# Editing a minibinder against the damage-inducible protein DinB

The target is the damage-inducible protein DinB from the Bacteroidota/Chlorobiota group, possibly just one domain of it: MLKDHFIHQFKYNDWATKKAAESFIGFEEKDERLNELLSHIISSQKVWLSRTLLRDIYLNPWEKYSTQKCIELSTEITAEWINLLEGFSDIDFEKRIDYKNTKGEKFVNTVLDIAAHIINHSTYHRGQIAQKVRALGGTPAVTDYIFYQREFY

The starting design is a 63-residue minibinder: QEPLKSNEELRRIIAEPVSPAMRRAQVRYLKDHYGGLTEEQARLLLGDDWESMSPEERRKYYN

This is the structural model for those sequences.
């Protein structure tokens, strides 16, 4: 139940992230911030996966990739998260993950918190991308979750 | 590519008890992101879970 919900959320997140990338790839050179935000969505998911599995603090959540590479990496990081979640029971979501931020400050969060954060964080930055696309005269992607979930009669 | 994990780092990872699902994901992540794993390293990391796997399943965890 909980794992099925988050597997679906990660599938949505991949779809939405690719839609955002597609909305600006033809004019990304007009504003470096577009690619920076998209790269951050990808890099952050990789950092959180590493923290969840190995408590690794060496990954850069602002690693940059080309926009086309981001599309490819979104598929890859999504598959890694889904493969992890497919083996989960509810107790796995309660597992506490100790980690440090870039300043060395110590925190703890559950795997549930981390999974939810990835979805919320990605949505937040997609909002920033959409706003910039509109400001540049483009057509922002429509990635509202409910539209992904719609059933047609 | 990230460099291979040292034996000390591998021992630290297996010292923390985690579910079989988490352990399998850890080992696959090490295989894919840190220059790979030998069969012996995968066996050490997976412990009793390794013994229950078919040879085909085992190959998912080393290079």
């Amino acid at each position: 139940m909980l794992k099925d919900h988050f597997i679906h959320q990660f599938k949505y997140n991949d779809w939405a992230t690719k839609k955002a990338a597609e909305s600006f790839i033809g004019f990304e050179e007009k504003d470096e911030r577009l690619n920076e935000l998209l790269s951050h969505i990808i890099s952050s998911q990789k950092v959180w996966l590493s923290r969840t599995l190995l408590r690794d603090i060496y990954l850069n959540p602002w690693e940059k990739y080309s926009t086309q590479k981001c599309i490819e990496l979104s598929t890859e990081i999504t598959a890694e998260w889904i493969n992890l979640l497919e083996g989960f029971s509810d107790i796995d979501f309660e597992k506490r993950i100790d980690y440090k931020n870039t300043k060395g400050e110590k925190f703890v969060n559950t795997v549930l918190d981390i999974a939810a954060h990835i979805i919320n964080h990605s949505t937040y930055h997609r909002g920033q991308i959409a706003q910039k696309v509109r400001a540049l005269g483009g057509t922002p992607a429509v990635t509202d979750y409910i539209f992904y979930q719609r059933e047609f009669y | 590519q990230e460099p291979l994990k040292s034996n000390e780092e591998l021992r630290r990872i297996i010292a923390e008890p985690v579910s079989p699902a988490m352990r399998r994901a850890q080992v696959r992540y090490l295989k894919d992101h840190y220059g790979g794993l030998t069969e012996e390293q995968a066996r050490l990391l997976l412990g009793d879970d390794w013994e229950s796997m078919s040879p085909e399943e085992r190959r998912k965890y080393y290079n």

The site centres on the end of a target helix and the loop that follows, where Leu49, Leu53 and Leu54 offer a hydrophobic surface next to Arg55. Target Leu84 and Phe88 extend that surface, and Glu80, Asp92 and Lys95 add charges. The binder lays its second helix across the site, with its first helix and the connecting loop alongside.

Every structure here, and every gain, loss or tie, is a computed estimate rather than a measurement. Each variant is built on the parent sequence, the highest-scoring design at that point, and compared with it. Edited residues always belong to the binder.

## Tyrosine in place of Gln26

Gln26, in the second helix, rests against target Leu53 and hydrogen-bonds to its backbone. With tyrosine here, the variant scores far below the parent sequence. No reliable binding mode emerges, possibly because a rigid ring is too bulky so close to the target's main chain.

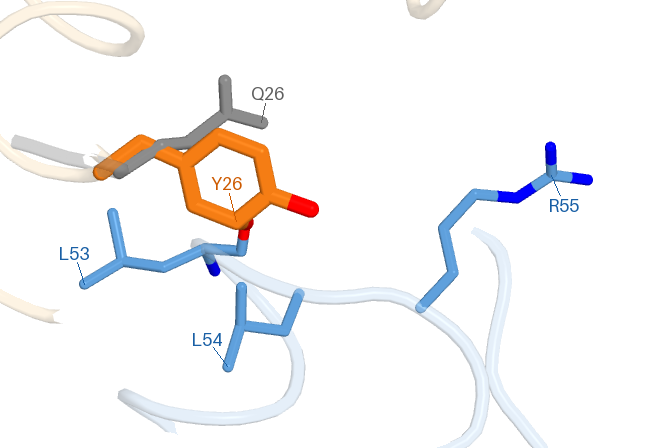
Tyrosine in place of Gln26 near target Leu53, Leu54 and Arg55, with the old side chain gray, the new one orange and target residues blue. Each close-up shows one of several predicted models, with close polar atoms joined by dashes; the text counts only contacts that most of the models share.

## Asparagine in place of Glu16, leucine in place of Gln26, tyrosine in place of Leu30

Glu16, in the loop, forms salt bridges with target Arg55 and Lys95, while Gln26 and Leu30 meet target Leu53 and Leu54 respectively. The combination comes out behind in the prediction.

Asn16 hydrogen-bonds to target Lys95 and touches Leu54, Leu26 keeps only nonpolar contact with target Leu53, and Tyr30 takes up a bond to that residue's backbone. The binder shifts, pulling its Tyr29 off target Ser50 and Leu54, which may cost more than the new contacts return.

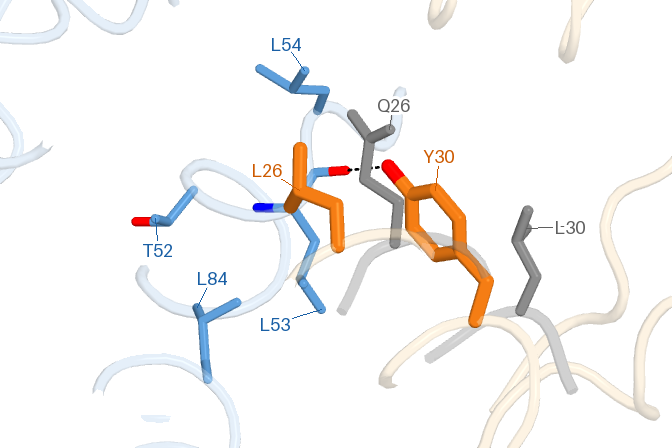
Leucine in place of Gln26 and tyrosine in place of Leu30, with target Thr52, Leu53, Leu54 and Leu84.

## Arginine in place of Lys5, glutamine in place of Glu16, phenylalanine in place of Tyr29, glutamate in place of Leu30

Lys5 only grazes target Leu54, Glu16 makes its salt bridges, and Leu30 leans on target Leu54. Tyr29, in the second helix, spans target Leu49, Ser50, Leu53 and Leu54. The variant is much inferior by the score, and its placement is uncertain. A carboxylate facing a leucine is a plausible culprit, though the edits cannot be separated.

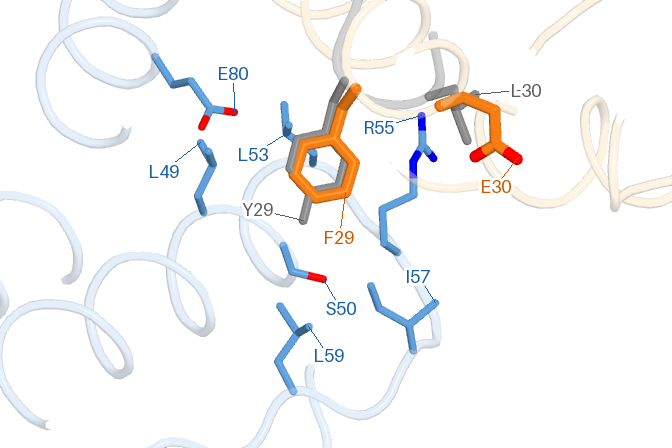
Phenylalanine in place of Tyr29 and glutamate in place of Leu30, with target residues including Leu49, Leu53 and Arg55.

## Serine in place of Tyr29

This time the ring covering the target's leucines is changed alone. The edit is predicted to be damaging, and the model cannot position the binder with confidence. Serine is presumably too small and polar to cover that surface.

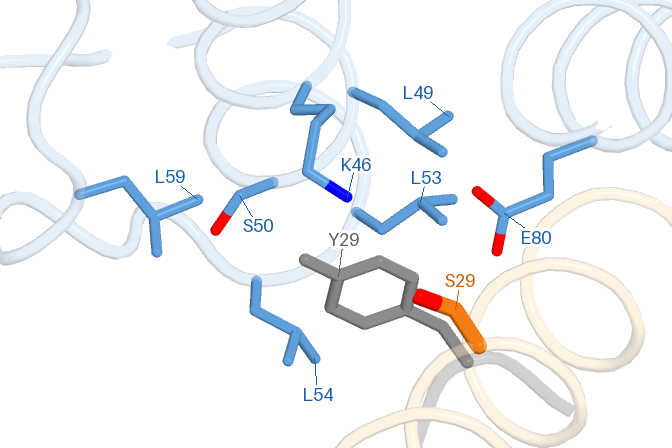
Serine in place of Tyr29, laid onto the earlier design's pose, with target residues including Leu49, Ser50, Leu53 and Leu54.

## Leucine in place of Val18, glycine in place of Met22, aspartate in place of Tyr29

Val18, in the loop, brushes target Lys95; Met22, in the second helix, lies against target Thr52 and Phe88; Tyr29 covers the leucine patch. The variant falls far behind in the prediction, with no dependable pose. Glycine removes a side chain and tends to loosen helices, while aspartate brings charge to a greasy surface, so either could contribute.

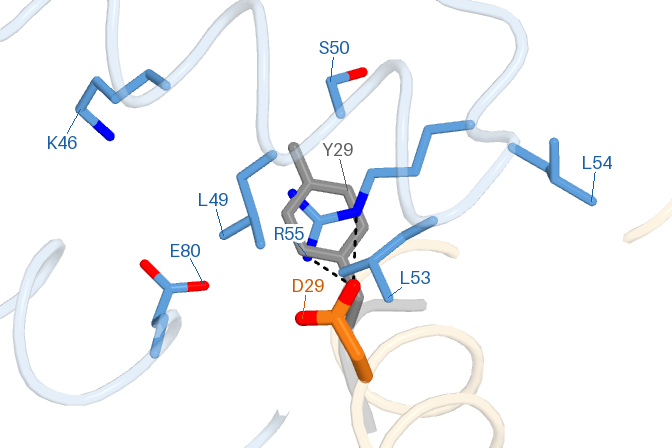
Aspartate in place of Tyr29, with target residues including Leu49, Leu53, Leu54 and Glu80.

## Isoleucine in place of Ala25

Ala25 points its methyl group from the second helix toward target Leu53 and Leu84. Isoleucine scores below the parent sequence and leaves the docking unresolved. The likely reading is that there is little room for a larger side chain.

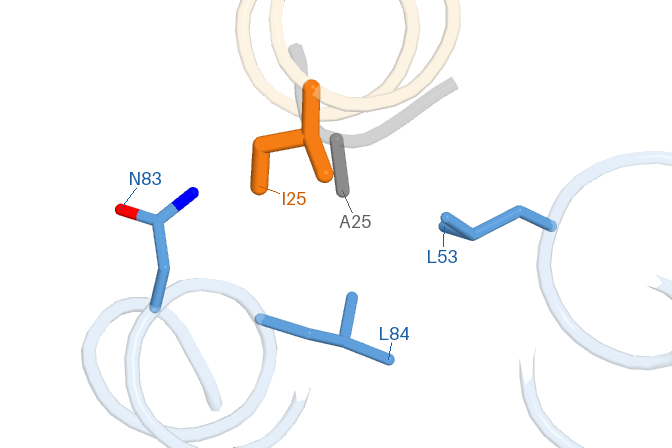
Isoleucine in place of Ala25, with target Leu53, Asn83 and Leu84.

## Tyrosine in place of Lys5, phenylalanine in place of Gln26, histidine in place of Leu30

Lys5 is marginal to the interface, whereas Gln26 and Leu30 sit on target Leu53 and Leu54. Together the edits are predicted to be severely damaging, and no convincing complex forms. This fits the earlier trouble with a ring at position 26, without isolating it.

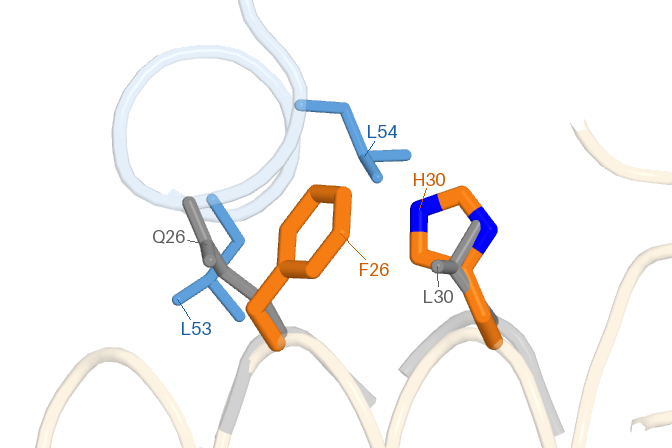
Phenylalanine in place of Gln26 and histidine in place of Leu30, with target Leu53 and Leu54.

## Valine in place of Met22

Met22 reaches both Thr52 and Phe88 on the target. With valine, the modelled interaction gets weaker. Val22 still touches target Phe88 but loses Thr52, and a new backbone bond from binder Ile13 to target Arg55 does not compensate. A short, branched residue probably lacks the reach, and it suits a helix less well.

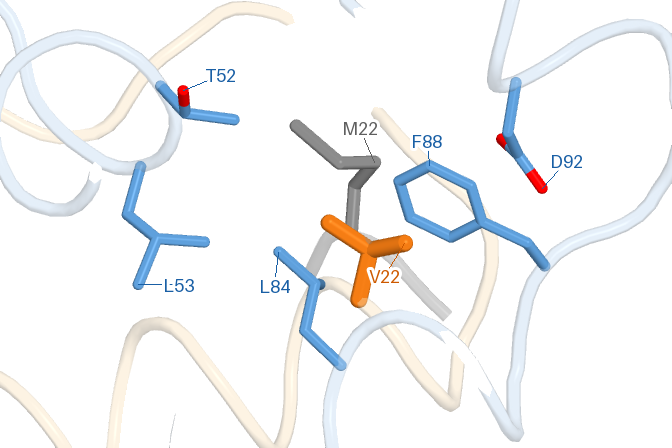
Valine in place of Met22, with target Thr52, Leu53, Leu84, Phe88 and Asp92.

## Valine in place of Ala21

Ala21, early in the second helix, sits against target Gly87. Valine is predicted to be tolerated, scoring about level, and the parent sequence stays. The Gly87 contact survives, although binder Ser19 loses its bond to target Asp92 and binder Ala25 leaves target Leu84. The extra bulk seems to buy nothing.

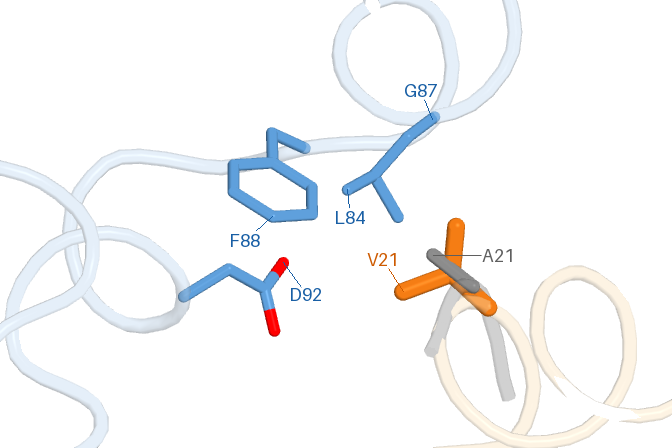
Valine in place of Ala21, with target Leu84, Gly87, Phe88 and Asp92.

## Methionine in place of Ile13

Ile13, in the first helix, touches target Leu54. The methionine variant is superior by the score and becomes the parent sequence.

Met13 lies against target Ile57 and makes a backbone-to-backbone hydrogen bond with target Arg55. Binder Pro17 gains a backbone bond to target Lys95, while Glu16 loses its salt bridge to target Arg55. An unbranched side chain may let this stretch settle better against the target's loop.

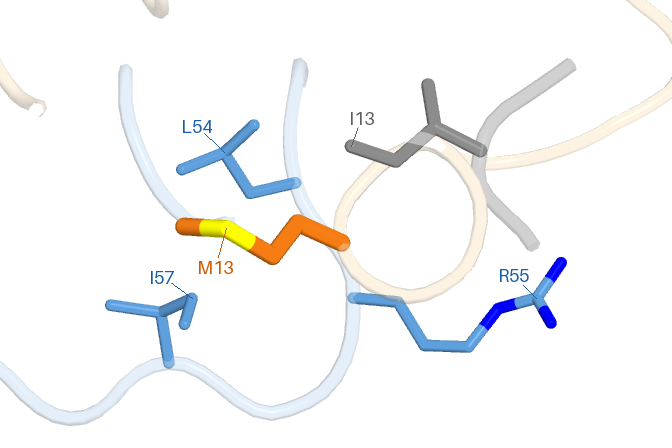
Methionine in place of Ile13, the old binder laid onto the new pose, with target Leu54, Arg55 and Ile57.

## Leucine in place of Gln26, alanine in place of Asp32, serine in place of Thr38, valine in place of Ala42

Gln26 bonds to the backbone of target Leu53, and Asp32 sits near the like charge of target Glu80. Thr38 and Ala42 have no lasting contact with the target. The variant scores far below the parent sequence.

Leu26 touches target Leu53 without the hydrogen bond, the other new residues stay clear, and Met13 swaps its backbone bond to target Arg55 for contact with Leu54. Any relief of charge repulsion is apparently outweighed, though these changes hardly explain so large a drop.

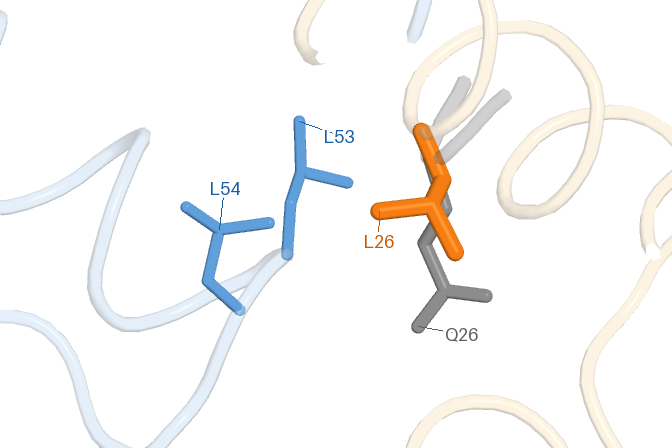
Leucine in place of Gln26, with target Leu53 and Leu54.

## Aspartate in place of Glu16, leucine in place of Met22, proline in place of Gln26

Glu16 now just skims target Arg55, Met22 meets target Thr52 and Phe88, and Gln26 holds target Leu53. The result is inferior by the score.

Asp16 forms a salt bridge with target Arg55 and a backbone bond to Lys95, Leu22 touches target Phe88 and Lys95, and Pro26 stays against target Leu53. Proline cannot donate a backbone hydrogen bond, so strain in the second helix may be masking gains elsewhere.

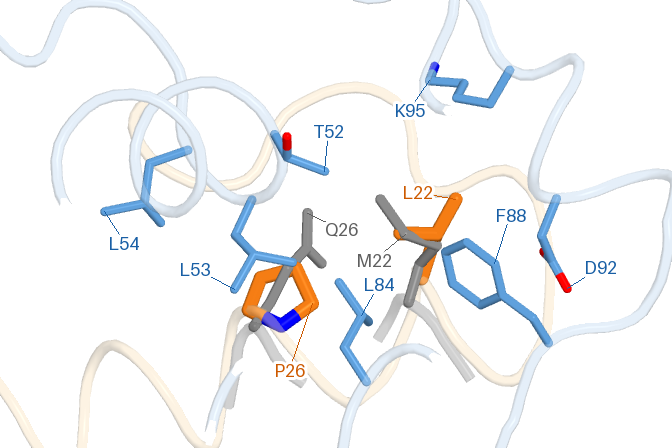
Leucine in place of Met22 and proline in place of Gln26, with target residues including Leu53, Phe88 and Lys95.

## Methionine in place of Ala15, tyrosine in place of Ala25, asparagine in place of Gln26, glutamine in place of Tyr29

Ala15, in the loop, lightly touches target Leu53 and Arg55, and the other three residues all contact target Leu53. The modelled interaction gets much weaker, with no trustworthy pose. Crowding at position 25 and losing the ring at 29 are likely suspects, since single edits at each also scored lower.

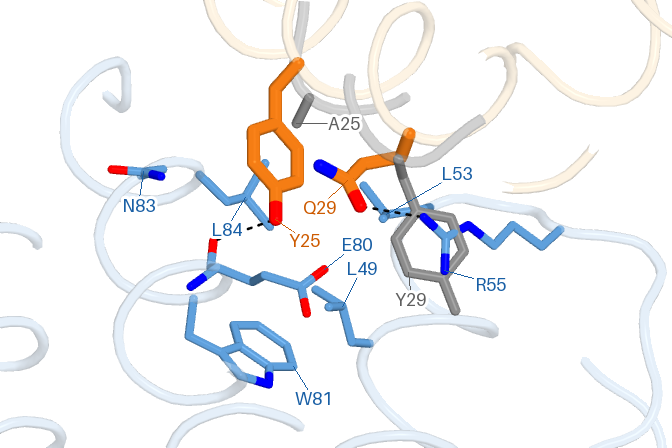
Glutamine in place of Tyr29 and tyrosine in place of Ala25, with target residues including Leu49, Leu53, Glu80 and Leu84.

## Glutamine in place of Ala15, tryptophan in place of Val18, methionine in place of Gln26

Ala15 and Val18 make only glancing contact, the former with target Leu53 and Arg55, the latter with target Lys95. Gln26 bonds to the backbone of target Leu53. This variant comes out ahead in the prediction, and all three edits are carried forward.

Gln15 hydrogen-bonds to the backbone of target Arg51 and Leu54, rests on Leu53 and Leu54, and pairs its own backbone with that of Leu53. An amide suits the exposed main chain at a helix end. Trp18 bonds to target Asp92 and lies against Lys95, Ile97 and Val111. Met26 touches target Leu53 without the old hydrogen bond, which is therefore dispensable here. The loop probably drives the gain, but no edit is isolated.

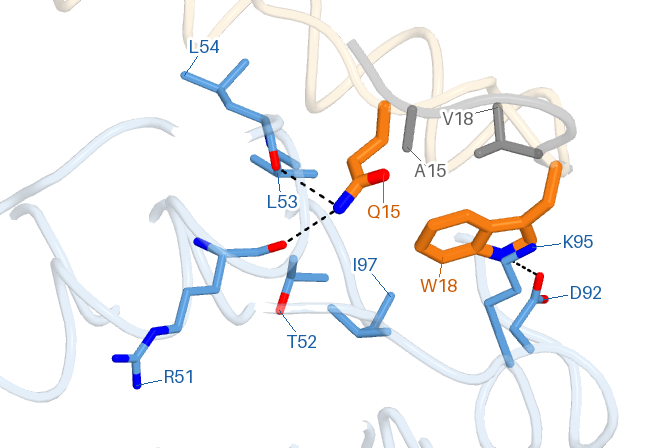
Glutamine in place of Ala15 and tryptophan in place of Val18, with target residues including Arg51, Leu54, Asp92, Lys95 and Ile97.

## Alanine in place of Gln15, lysine in place of Trp18, valine in place of Ala25

Gln15 grips the target's helix end, Trp18 engages target Asp92, Lys95, Ile97 and Val111, and Ala25 touches target Leu84. The variant scores far below the parent sequence and has no well-defined pose. It probably suffers from losing both loop anchors, although crowding at position 25 may contribute.

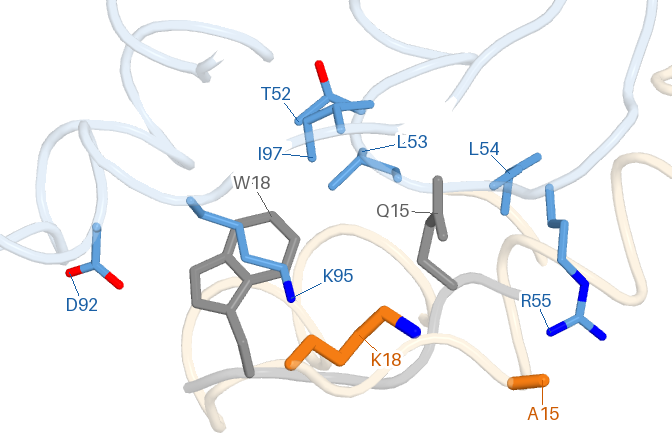
Lysine in place of Trp18 and alanine in place of Gln15, laid onto the earlier design's pose, with target residues including Leu53, Asp92 and Lys95.

## Leucine in place of Tyr29

Tyr29 still spans target Leu49, Ser50, Leu53 and Leu54. Leucine is predicted to be strongly damaging.

Leu29 touches the same residues, so the contacts explain little. Elsewhere, binder Ser19, Ala21 and Ala25 lose target Asp92, Gly87 and Leu84, while Gln15 and Trp18 gain contacts. Tyrosine's size and shape may seat the helix in a way that hydrophobicity alone cannot.

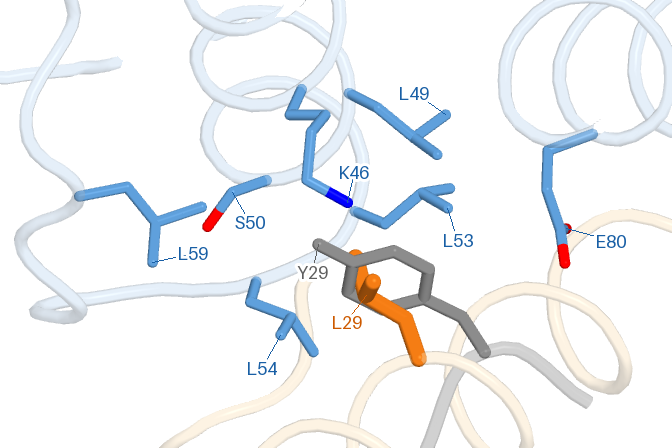
Leucine in place of Tyr29, with target residues including Leu49, Ser50, Leu53 and Leu54.

## Serine in place of Asn7, aspartate in place of Glu16, valine in place of Tyr34, alanine in place of Leu44

Of these, only Tyr34, in the second helix, keeps steady contact with the target, at Leu54. The set is predicted to be advantageous and becomes the parent sequence.

Asp16 forms a salt bridge with target Arg55, while Ser7, Val34 and Ala44 make no persistent contact. Binder Gln15 adds a bond to the backbone of target Asp98, and Met22 gains target Leu84 and Phe88. The contacts with target Ile57, Asp92 and Gly87 made by binder Met13, Ser19 and Ala21 lapse. The salt bridge plausibly helps, but it also appeared in a lower-scoring variant, and the credit cannot be assigned.

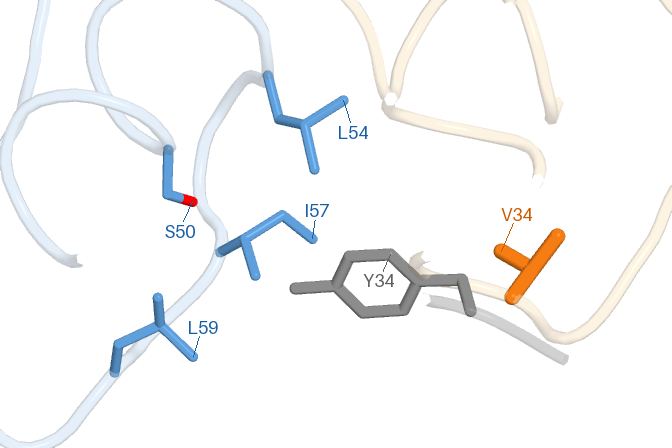
Valine in place of Tyr34, with target Ser50, Leu54, Ile57 and Leu59.

## Phenylalanine in place of Ile14, leucine in place of Tyr29, serine in place of Leu30

Ile14, in the loop, makes a backbone hydrogen bond to target Arg55, Tyr29 covers the leucine patch, and Leu30 meets target Leu54. The variant lands far behind in the prediction, its binding mode undetermined. Leucine at 29 was costly alone, and serine at 30 probably uncovers more of the patch.

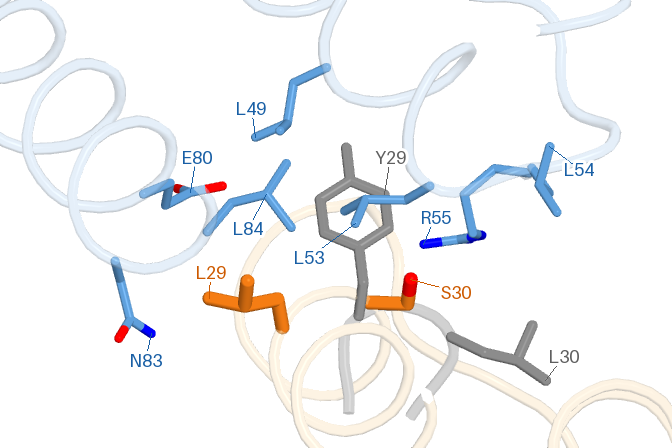
Leucine in place of Tyr29 and serine in place of Leu30, with target residues including Leu49, Leu53 and Leu54.

## The final design and what this target wants

The best design overall carries Ser7, Met13, Gln15, Asp16, Trp18, Met26, Val34 and Ala44. It scores far above the start, and its interface is predicted with confidence: QEPLKSSEELRRMIQDPWSPAMRRAMVRYLKDHVGGLTEEQARALLGDDWESMSPEERRKYYN

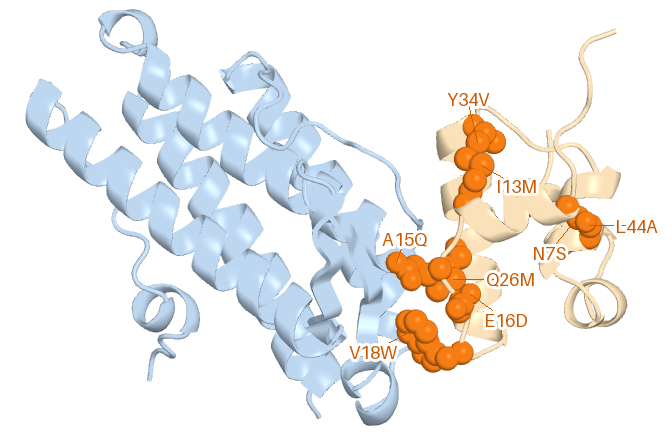
The whole final complex, with the target pale blue, the binder pale orange and side chains that differ from the start as orange spheres.

The predictions favor a binder helix that covers the target's leucines. Binder position 29 prefers tyrosine, with serine and leucine each scoring lower alone. Around it, the favored arrangement has a small alanine at 25, flexible methionines at 22 and 26 reaching target Leu84, Phe88 and Leu53, and Leu30 and His33 against target Leu54.

They also favor a well-engaged binder loop, with methionine at 13 and backbone bonds from positions 13 and 14 to target Arg55. Glutamine at 15 bonds to the target's main chain, aspartate at 16 pairs with target Arg55, and tryptophan at 18 joins target Asp92, Lys95 and Ile97, although these three edits were only tested alongside others.

The predictions argue against bulk at binder position 25, a short branched residue at 22, an aromatic ring at 26 and replacement of Tyr29. On weaker evidence from combined edits, they also disfavor glycine or proline within the second helix and polar residues at 30.